# Side-chain swaps in a minibinder against a Lactococcus metalloregulator

Our target was a metalloregulator from Lactococcus, a transcription factor of the ArsR/SmtB family.

Target sequence: MDLKTQFSDLTGFLQALGNTNRQDIIMALLDNLSCEGLRVEEIAHKINLSRPATSHHLKVLKSVNMVDFKREGTKNHYYLTHNTENIKRLKDLLDNTLEIMEEKS

Starting minibinder: NNSDPDDPNGGFTPEEKQLVRFLIIALFLALILAREDPEAGIEAAKLVRAGLPPGMKPVVIRYIDDIIEAMKEGDFDKAVKLTMEFYNFVKNN

Here is the predicted structure of the unmutated complex.
Amino acid sequence: MDLKTQFSDLTGFLQALGNTNRQDIIMALLDNLSCEGLRVEEIAHKINLSRPATSHHLKVLKSVNMVDFKREGTKNHYYLTHNTENIKRLKDLLDNTLEIMEEKS
Amino acid sequence: NNSDPDDPNGGFTPEEKQLVRFLIIALFLALILAREDPEAGIEAAKLVRAGLPPGMKPVVIRYIDDIIEAMKEGDFDKAVKLTMEFYNFVKNN
Repeated sequence: MDLKTQFSDLTGFLQALGNTNRQDIIMALLDNLSCEGLRVEEIAHKINLSRPATSHHLKVLKSVNMVDFKREGTKNHYYLTHNTENIKRLKDLLDNTLEIMEEKS
Repeated sequence: NNSDPDDPNGGFTPEEKQLVRFLIIALFLALILAREDPEAGIEAAKLVRAGLPPGMKPVVIRYIDDIIEAMKEGDFDKAVKLTMEFYNFVKNN
């Protein structure tokens, strides 16, 4: 697969992960790996950010398949996705990049 | 702003923090992958280790090596705990 196409396919994913607040959210969800997840208010408290800002970042993370949610009562509970497709694509890109660098040195 | 890029005990420079935070997120992605495919997760973590530039602070290298070892032992809970400690250490220094 062409490296330019691999980078293009992953641009949104990489941009989502480059933000400090979104990194804090990912780490907060990693600390809670149960399938029950965390509500937006709980995440906002853990990372010391407003609820509306946290909700915005969660939408971005969901759009790139890093988080998902399930509804329990009237509230959504966010958790780290089980869909590893983008992670596998990133690993493949890194493997291909390293292979090319080794061939040219 | 008492950051000194040459002081190993003075904490991380802004550039070092940015790099090390990305390394920690890469280790986190390896842990997510290991939940579904332990061997692929370990391989991903080893890519992070192999990609370290020269001159990394010894504490960074030690954290990464300890996380990988926990993953190899099958101790996912320990690997997660170490990754969280590493993240908080960098955040606070």

Every structure and every effect on binding here was computed, and none was measured at the bench.

## 1. Y87M

We began in the binder's fourth helix with Y87M, and predicted binding stayed about level with the start. The tyrosine had donated a hydrogen bond to target D24 and rested against target M27. Methionine could not make that bond, but it kept M27 and reached target D31, while binder F28 and V80 lost some packing. The hydrogen bond therefore seemed dispensable in this setting. The starting design remained the current lead.

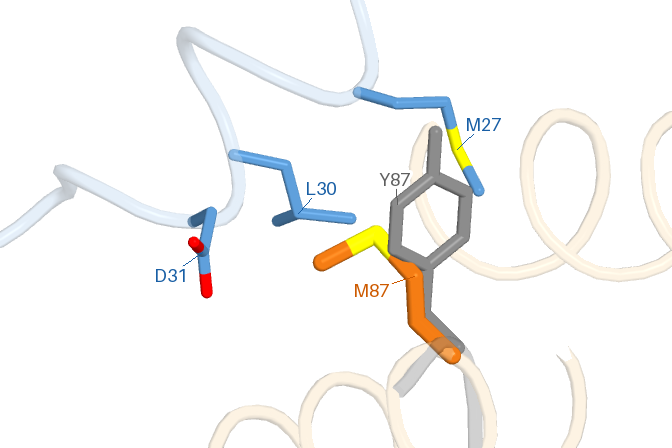
Y87M near target M27, L30 and D31, with the old binder laid onto the new pose, the old side chain in gray, the new one in orange and target residues in blue. The close-ups each come from a single predicted structure, whose polar contacts are dashed; a bond that most other predictions lack is treated as absent in the text.

## 2. M84V

One turn back along that helix came M84V, and computed binding went up sharply. Methionine had lain against target M27 and D31, whereas valine met L30 and D31. Elsewhere, binder R35 gained a hydrogen bond to target H82 and binder Y87 gained one to the backbone of target D24, although binder L29 lost touch with target M66.

Why might a smaller residue help? Valine is short and has few ways to rotate, so it may have let the helix settle more comfortably than a long, flexible methionine did. This mutant became the current lead.

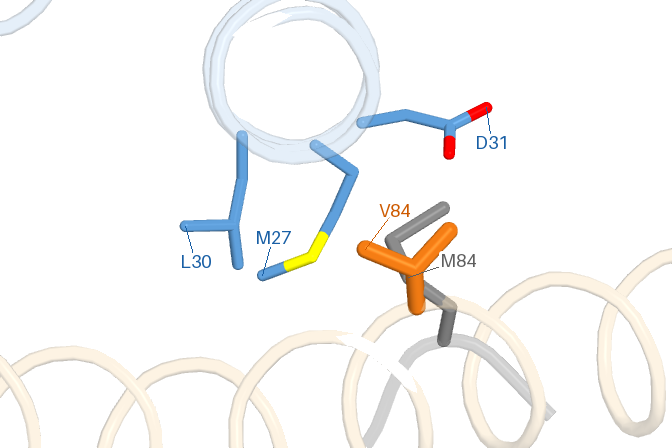
M84V beside target M27, L30 and D31.

## 3. K91R

The swap K91R, farther along the binder's fourth helix, left predicted binding essentially unchanged. Lysine had only grazed target D24. Arginine grazed D24, K46 and I47, and binder V80 picked up target L33. One long, positive side chain had replaced another, and neither was firmly engaged, which may explain the tie. The current lead kept its lysine.

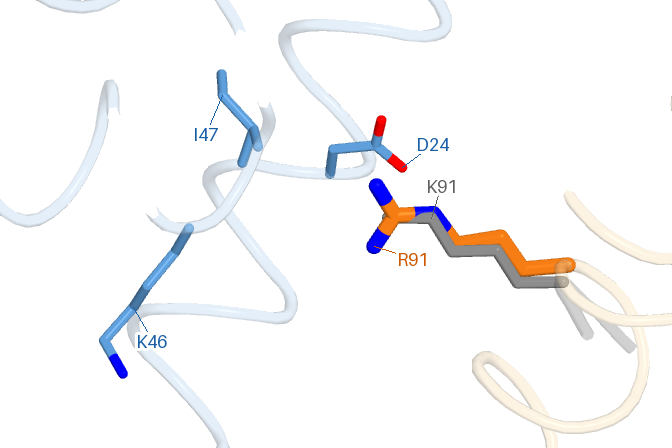
Binder swap K91R with target D24, K46 and I47.

## 4. A44L

With A44L, in the binder's second helix, predicted binding was much stronger. Alanine had made no consistent contact with the target, and even leucine only brushed target I87, K91 and L94. More happened around it: binder L47 came to rest on target L94, binder L33 on target T84, and binder V80 on target L33. The hydrogen bond from binder R35 to target H82 disappeared.

Leucine's own contacts looked too light to explain so large a gain. Perhaps the added hydrophobic bulk helped position its neighbors. A44L joined M84V in the current lead.

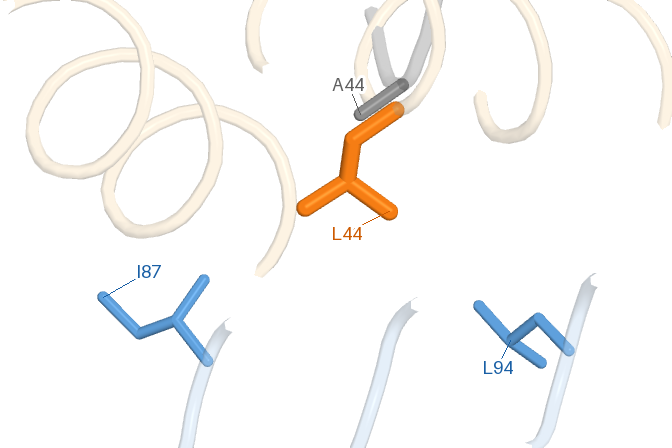
A44L alongside target I87 and L94.

## 5. I24L

Next came I24L in the binder's first helix, and computed binding went down steeply. Isoleucine had sat against target M27, but leucine found no lasting partner. Binder F28 also lost target M66 and L80, and the hydrogen bond from binder E36 moved from target T84 to H82. New contacts from binder I32 to target L80 and from binder R35 to the backbone of target T81 did not compensate.

Notice that these side chains have the same atoms and differ in where they branch. That small change of shape apparently disturbed how the whole helix sat. The current lead retained I24.

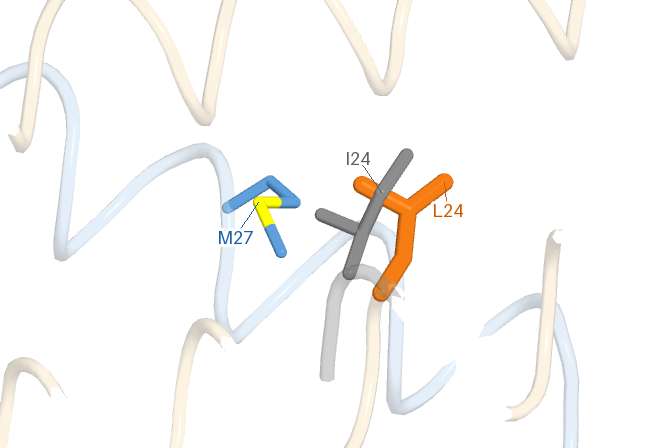
I24L next to target M27.

## 6. E36V

The E36V mutant, also in the first helix, had far weaker predicted binding. Glutamate had leaned on target T84, hydrogen-bonded to it and formed a salt bridge with target K88. Valine still touched T84, but its hydrocarbon side chain could supply neither polar interaction. Binder L47 lost target L94 as well. The likely lesson was that this patch needed a polar partner, and the swap was dropped.

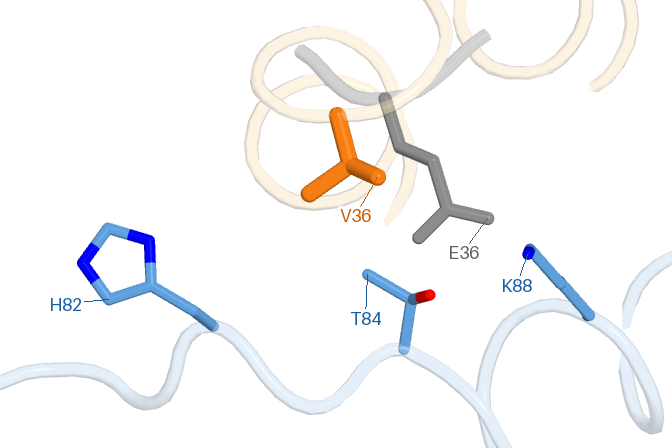
E36V with target H82, T84 and K88.

## 7. F28V and G51L

This mutant combined F28V in the first helix with G51L in the second, and computed binding went up. Phenylalanine had spanned target I26, M27, L30, M66 and L80, and valine kept only I26, M27 and L30. At binder position 51, where glycine had no stable contact, leucine reached a hydrophobic patch formed by target L94, L98 and M101.

Around them, binder F22, I25 and I32 gained packing with target L17, M27 and L80, respectively, while binder A40 eased away from target K91 and binder Y87 from target D24. Covering the new patch was a plausible source of the gain, but the swaps arrived together, so neither could take the credit alone. Both entered the current lead.

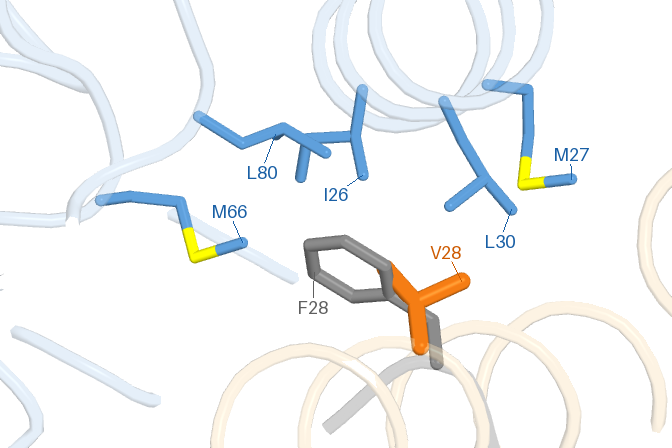
F28V among target I26, M27, L30, M66 and L80.

## 8. I24W

Back at binder position 24, I24W made predicted binding weaker. Tryptophan touched target Q23 and I26 in addition to the M27 that isoleucine had contacted. Binder R35 also bonded to the backbone of target L80, and binder Y87 closed in on target D24. However, binder I25 lost target I26 and M27, and binder F22 lost target L17.

The large ring seemed to gain its contacts at its neighbors' expense. Taken with I24L, this suggested a site suited to isoleucine's particular shape. The current lead stood.

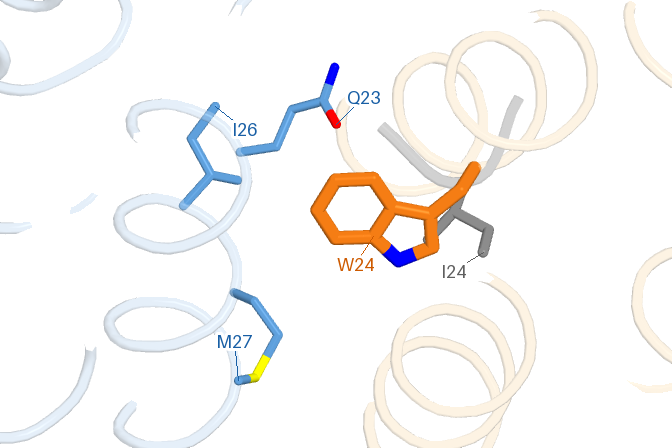
I24W against target Q23, I26 and M27.

## 9. A40S

Computed binding held steady with A40S, in the second helix. Alanine and serine both made only glancing contact with target K91, and the new hydroxyl found no hydrogen bond on the target. Binder I32 reached target T81 and binder R35 bonded to the backbone of target L80, without evident benefit. The swap was not carried forward.

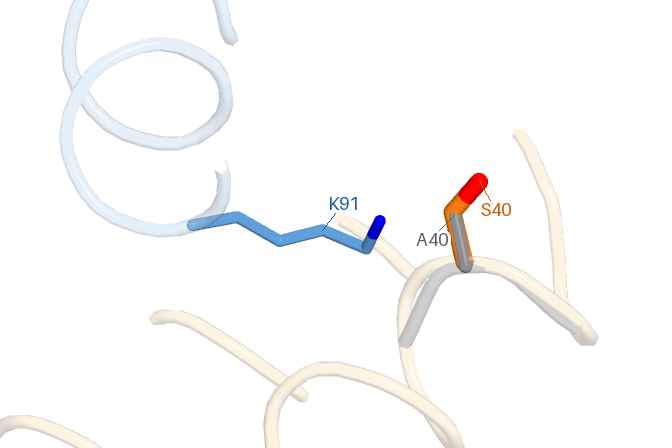
A40S near target K91.

## 10. F22I

In the first helix, F22I made little difference to predicted binding. The ring had covered target L17 and G18, whereas isoleucine merely skimmed target Q23, and binder I25 lost target M27. Those contacts were apparently expendable, a reminder that a residue can touch the target without contributing much. The current lead kept F22.

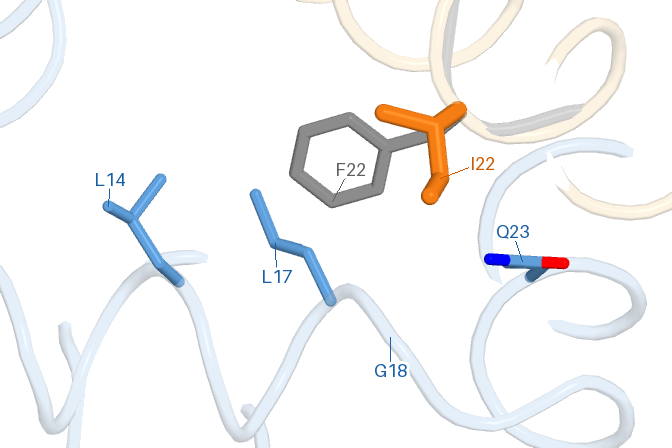
F22I with target L14, L17, G18 and Q23.

## 11. E36Q

When binder position 36 received the swap E36Q, predicted binding was about the same. Glutamine gave up the salt bridge to target K88, but it kept a hydrogen bond to target T84 and added one to the backbone of target H82. Binder R35 lost its bond to the backbone of target T81.

Now compare valine, which also removed the charge and fared far worse. The pair suggested that hydrogen bonding mattered more here than the charge itself. Glutamate stayed in the current lead.

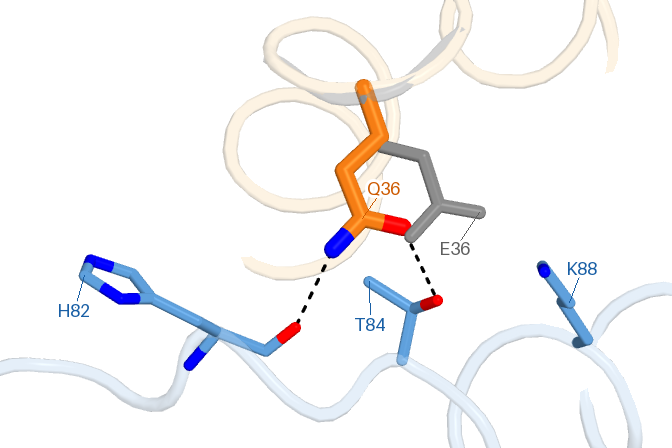
E36Q beside target H82, T84 and K88.

## 12. V28Y

V28Y put a ring back at binder position 28, and computed binding went down. Tyrosine kept target I26 and L30 and reached M66 and L80, but it lost M27. Binder I25 lost target M27 too, binder I32 lost target L80, and binder R21 lost its hydrogen bond to target Q23. Fresh packing of binder I32 and R35 with target H82, and of binder Y87 with target D24, did not make up the difference.

A compact residue may have left more room for its neighbors, though this result could not tell us what F28V alone had contributed. The current lead retained valine.

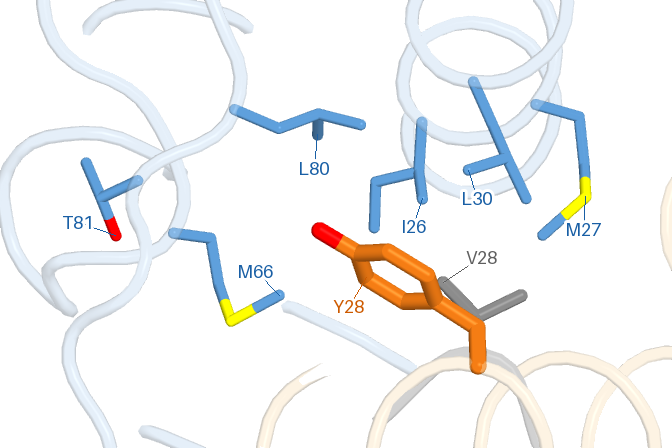
V28Y surrounded by target I26, M27, L30, M66, L80 and T81.

## 13. V80I

In the fourth helix, V80I brought no clear change in predicted binding. Valine had touched target L30 and L33, while isoleucine touched only L30, and binder F76 also lost target L33. That loop residue thus seemed a minor part of the interface. The extra carbon offered no advantage, and V80 stayed.

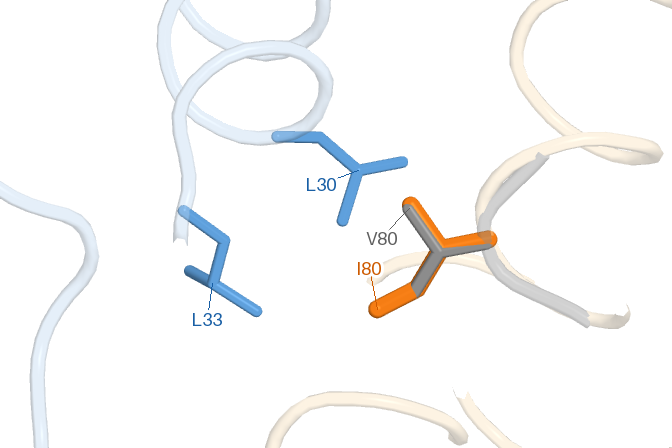
V80I with target L30 and L33.

## 14. L29A

Trimming a first-helix side chain with L29A left computed binding roughly where it was. Leucine had nestled among target F13, L17, M66 and I87. Alanine kept only I87, and binder I32 gained target T81. You might have expected a penalty for giving up so much hydrophobic packing, and the contacts did not explain its absence. The current lead kept leucine.

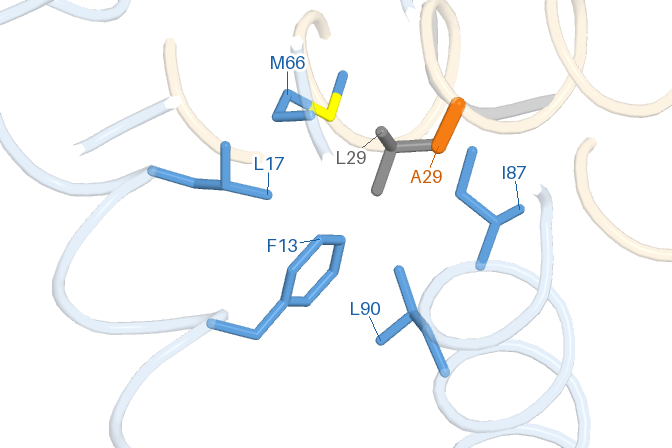
L29A facing target F13, L17, M66, I87 and L90.

## 15. L51Y

The second-helix mutant L51Y was about even with the current lead in predicted binding. Leucine had covered target L94, L98 and M101. Tyrosine covered L94, T97 and L98 and hydrogen-bonded to the backbone of L94 and L98, while binder L47 lost target L98. The gains and losses may have offset each other. Either large side chain was tolerated, and leucine remained.

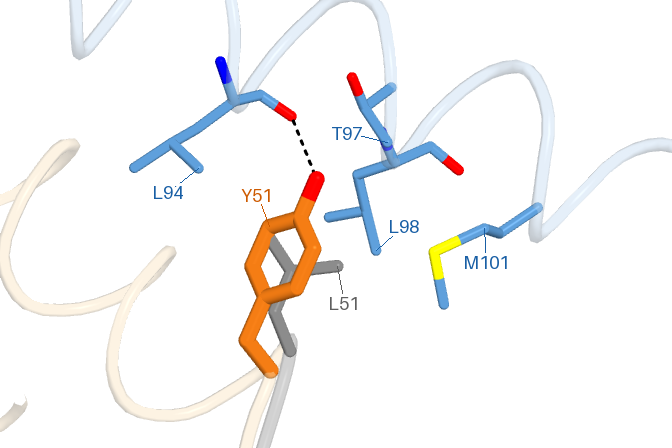
L51Y along target L94, T97, L98 and M101.

## 16. A40S and V84I

Pairing A40S in the second helix with V84I in the fourth scarcely moved computed binding. Serine, like alanine, only brushed target K91, and isoleucine met target L30 and D31 just as valine had. Since A40S had been neutral alone, V84I was probably neutral too. Valine and isoleucine both branch close to the backbone, a feature that methionine lacks and that may have suited this site. Neither swap was kept.

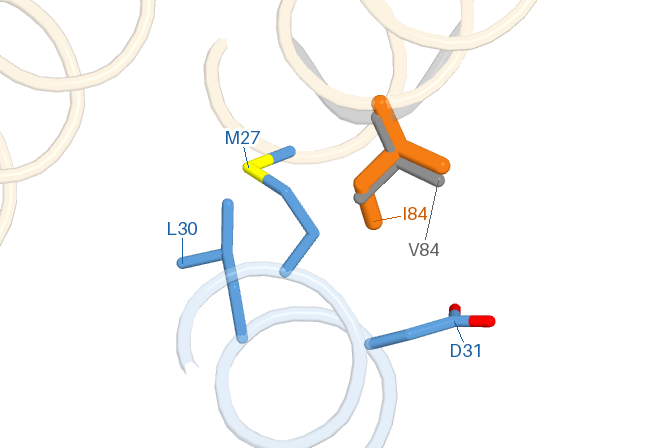
V84I next to target M27, L30 and D31.

## What this target wants from a binder

The best design overall carried M84V, A44L, F28V and G51L. Its predicted binding was far stronger than that of the start, and its interface was modelled with confidence.

Final sequence: NNSDPDDPNGGFTPEEKQLVRFLIIALVLALILAREDPEAGIELAKLVRALLPPGMKPVVIRYIDDIIEAMKEGDFDKAVKLTVEFYNFVKNN

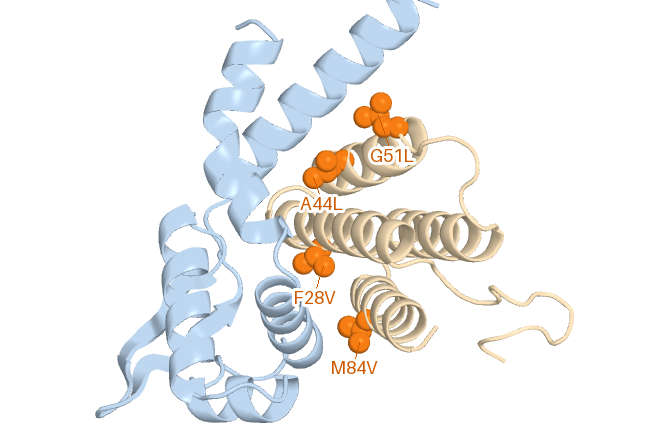
The whole final complex, with the target in pale blue, the binder in pale orange and the side chains that differ from the start as orange spheres.

So what should you take away? In the binder's first helix, the predictions favored compact, branched hydrophobic residues: I24 against target M27, and V28 against target I26, M27 and L30. Binder I25 and I32 extended that surface, though neither was varied. At binder position 36, they favored a side chain able to hydrogen-bond to target T84, either glutamate or glutamine.

In the second helix, the favored design had leucine at 44 and a large residue at 51, which joined binder L47 over target L94 and L98. In the fourth, the predictions favored valine at 84, against target L30 and D31, with isoleucine apparently just as suitable. Binder positions 22, 29, 40, 80, 87 and 91 tolerated the swaps tried without improving.

The choices to avoid, by these predictions, were leucine or tryptophan at binder position 24, tyrosine at 28, valine at 36 and methionine at 84. A side chain that touched more of the target was not reliably better, so judge each swap by what happens to its neighbors as well.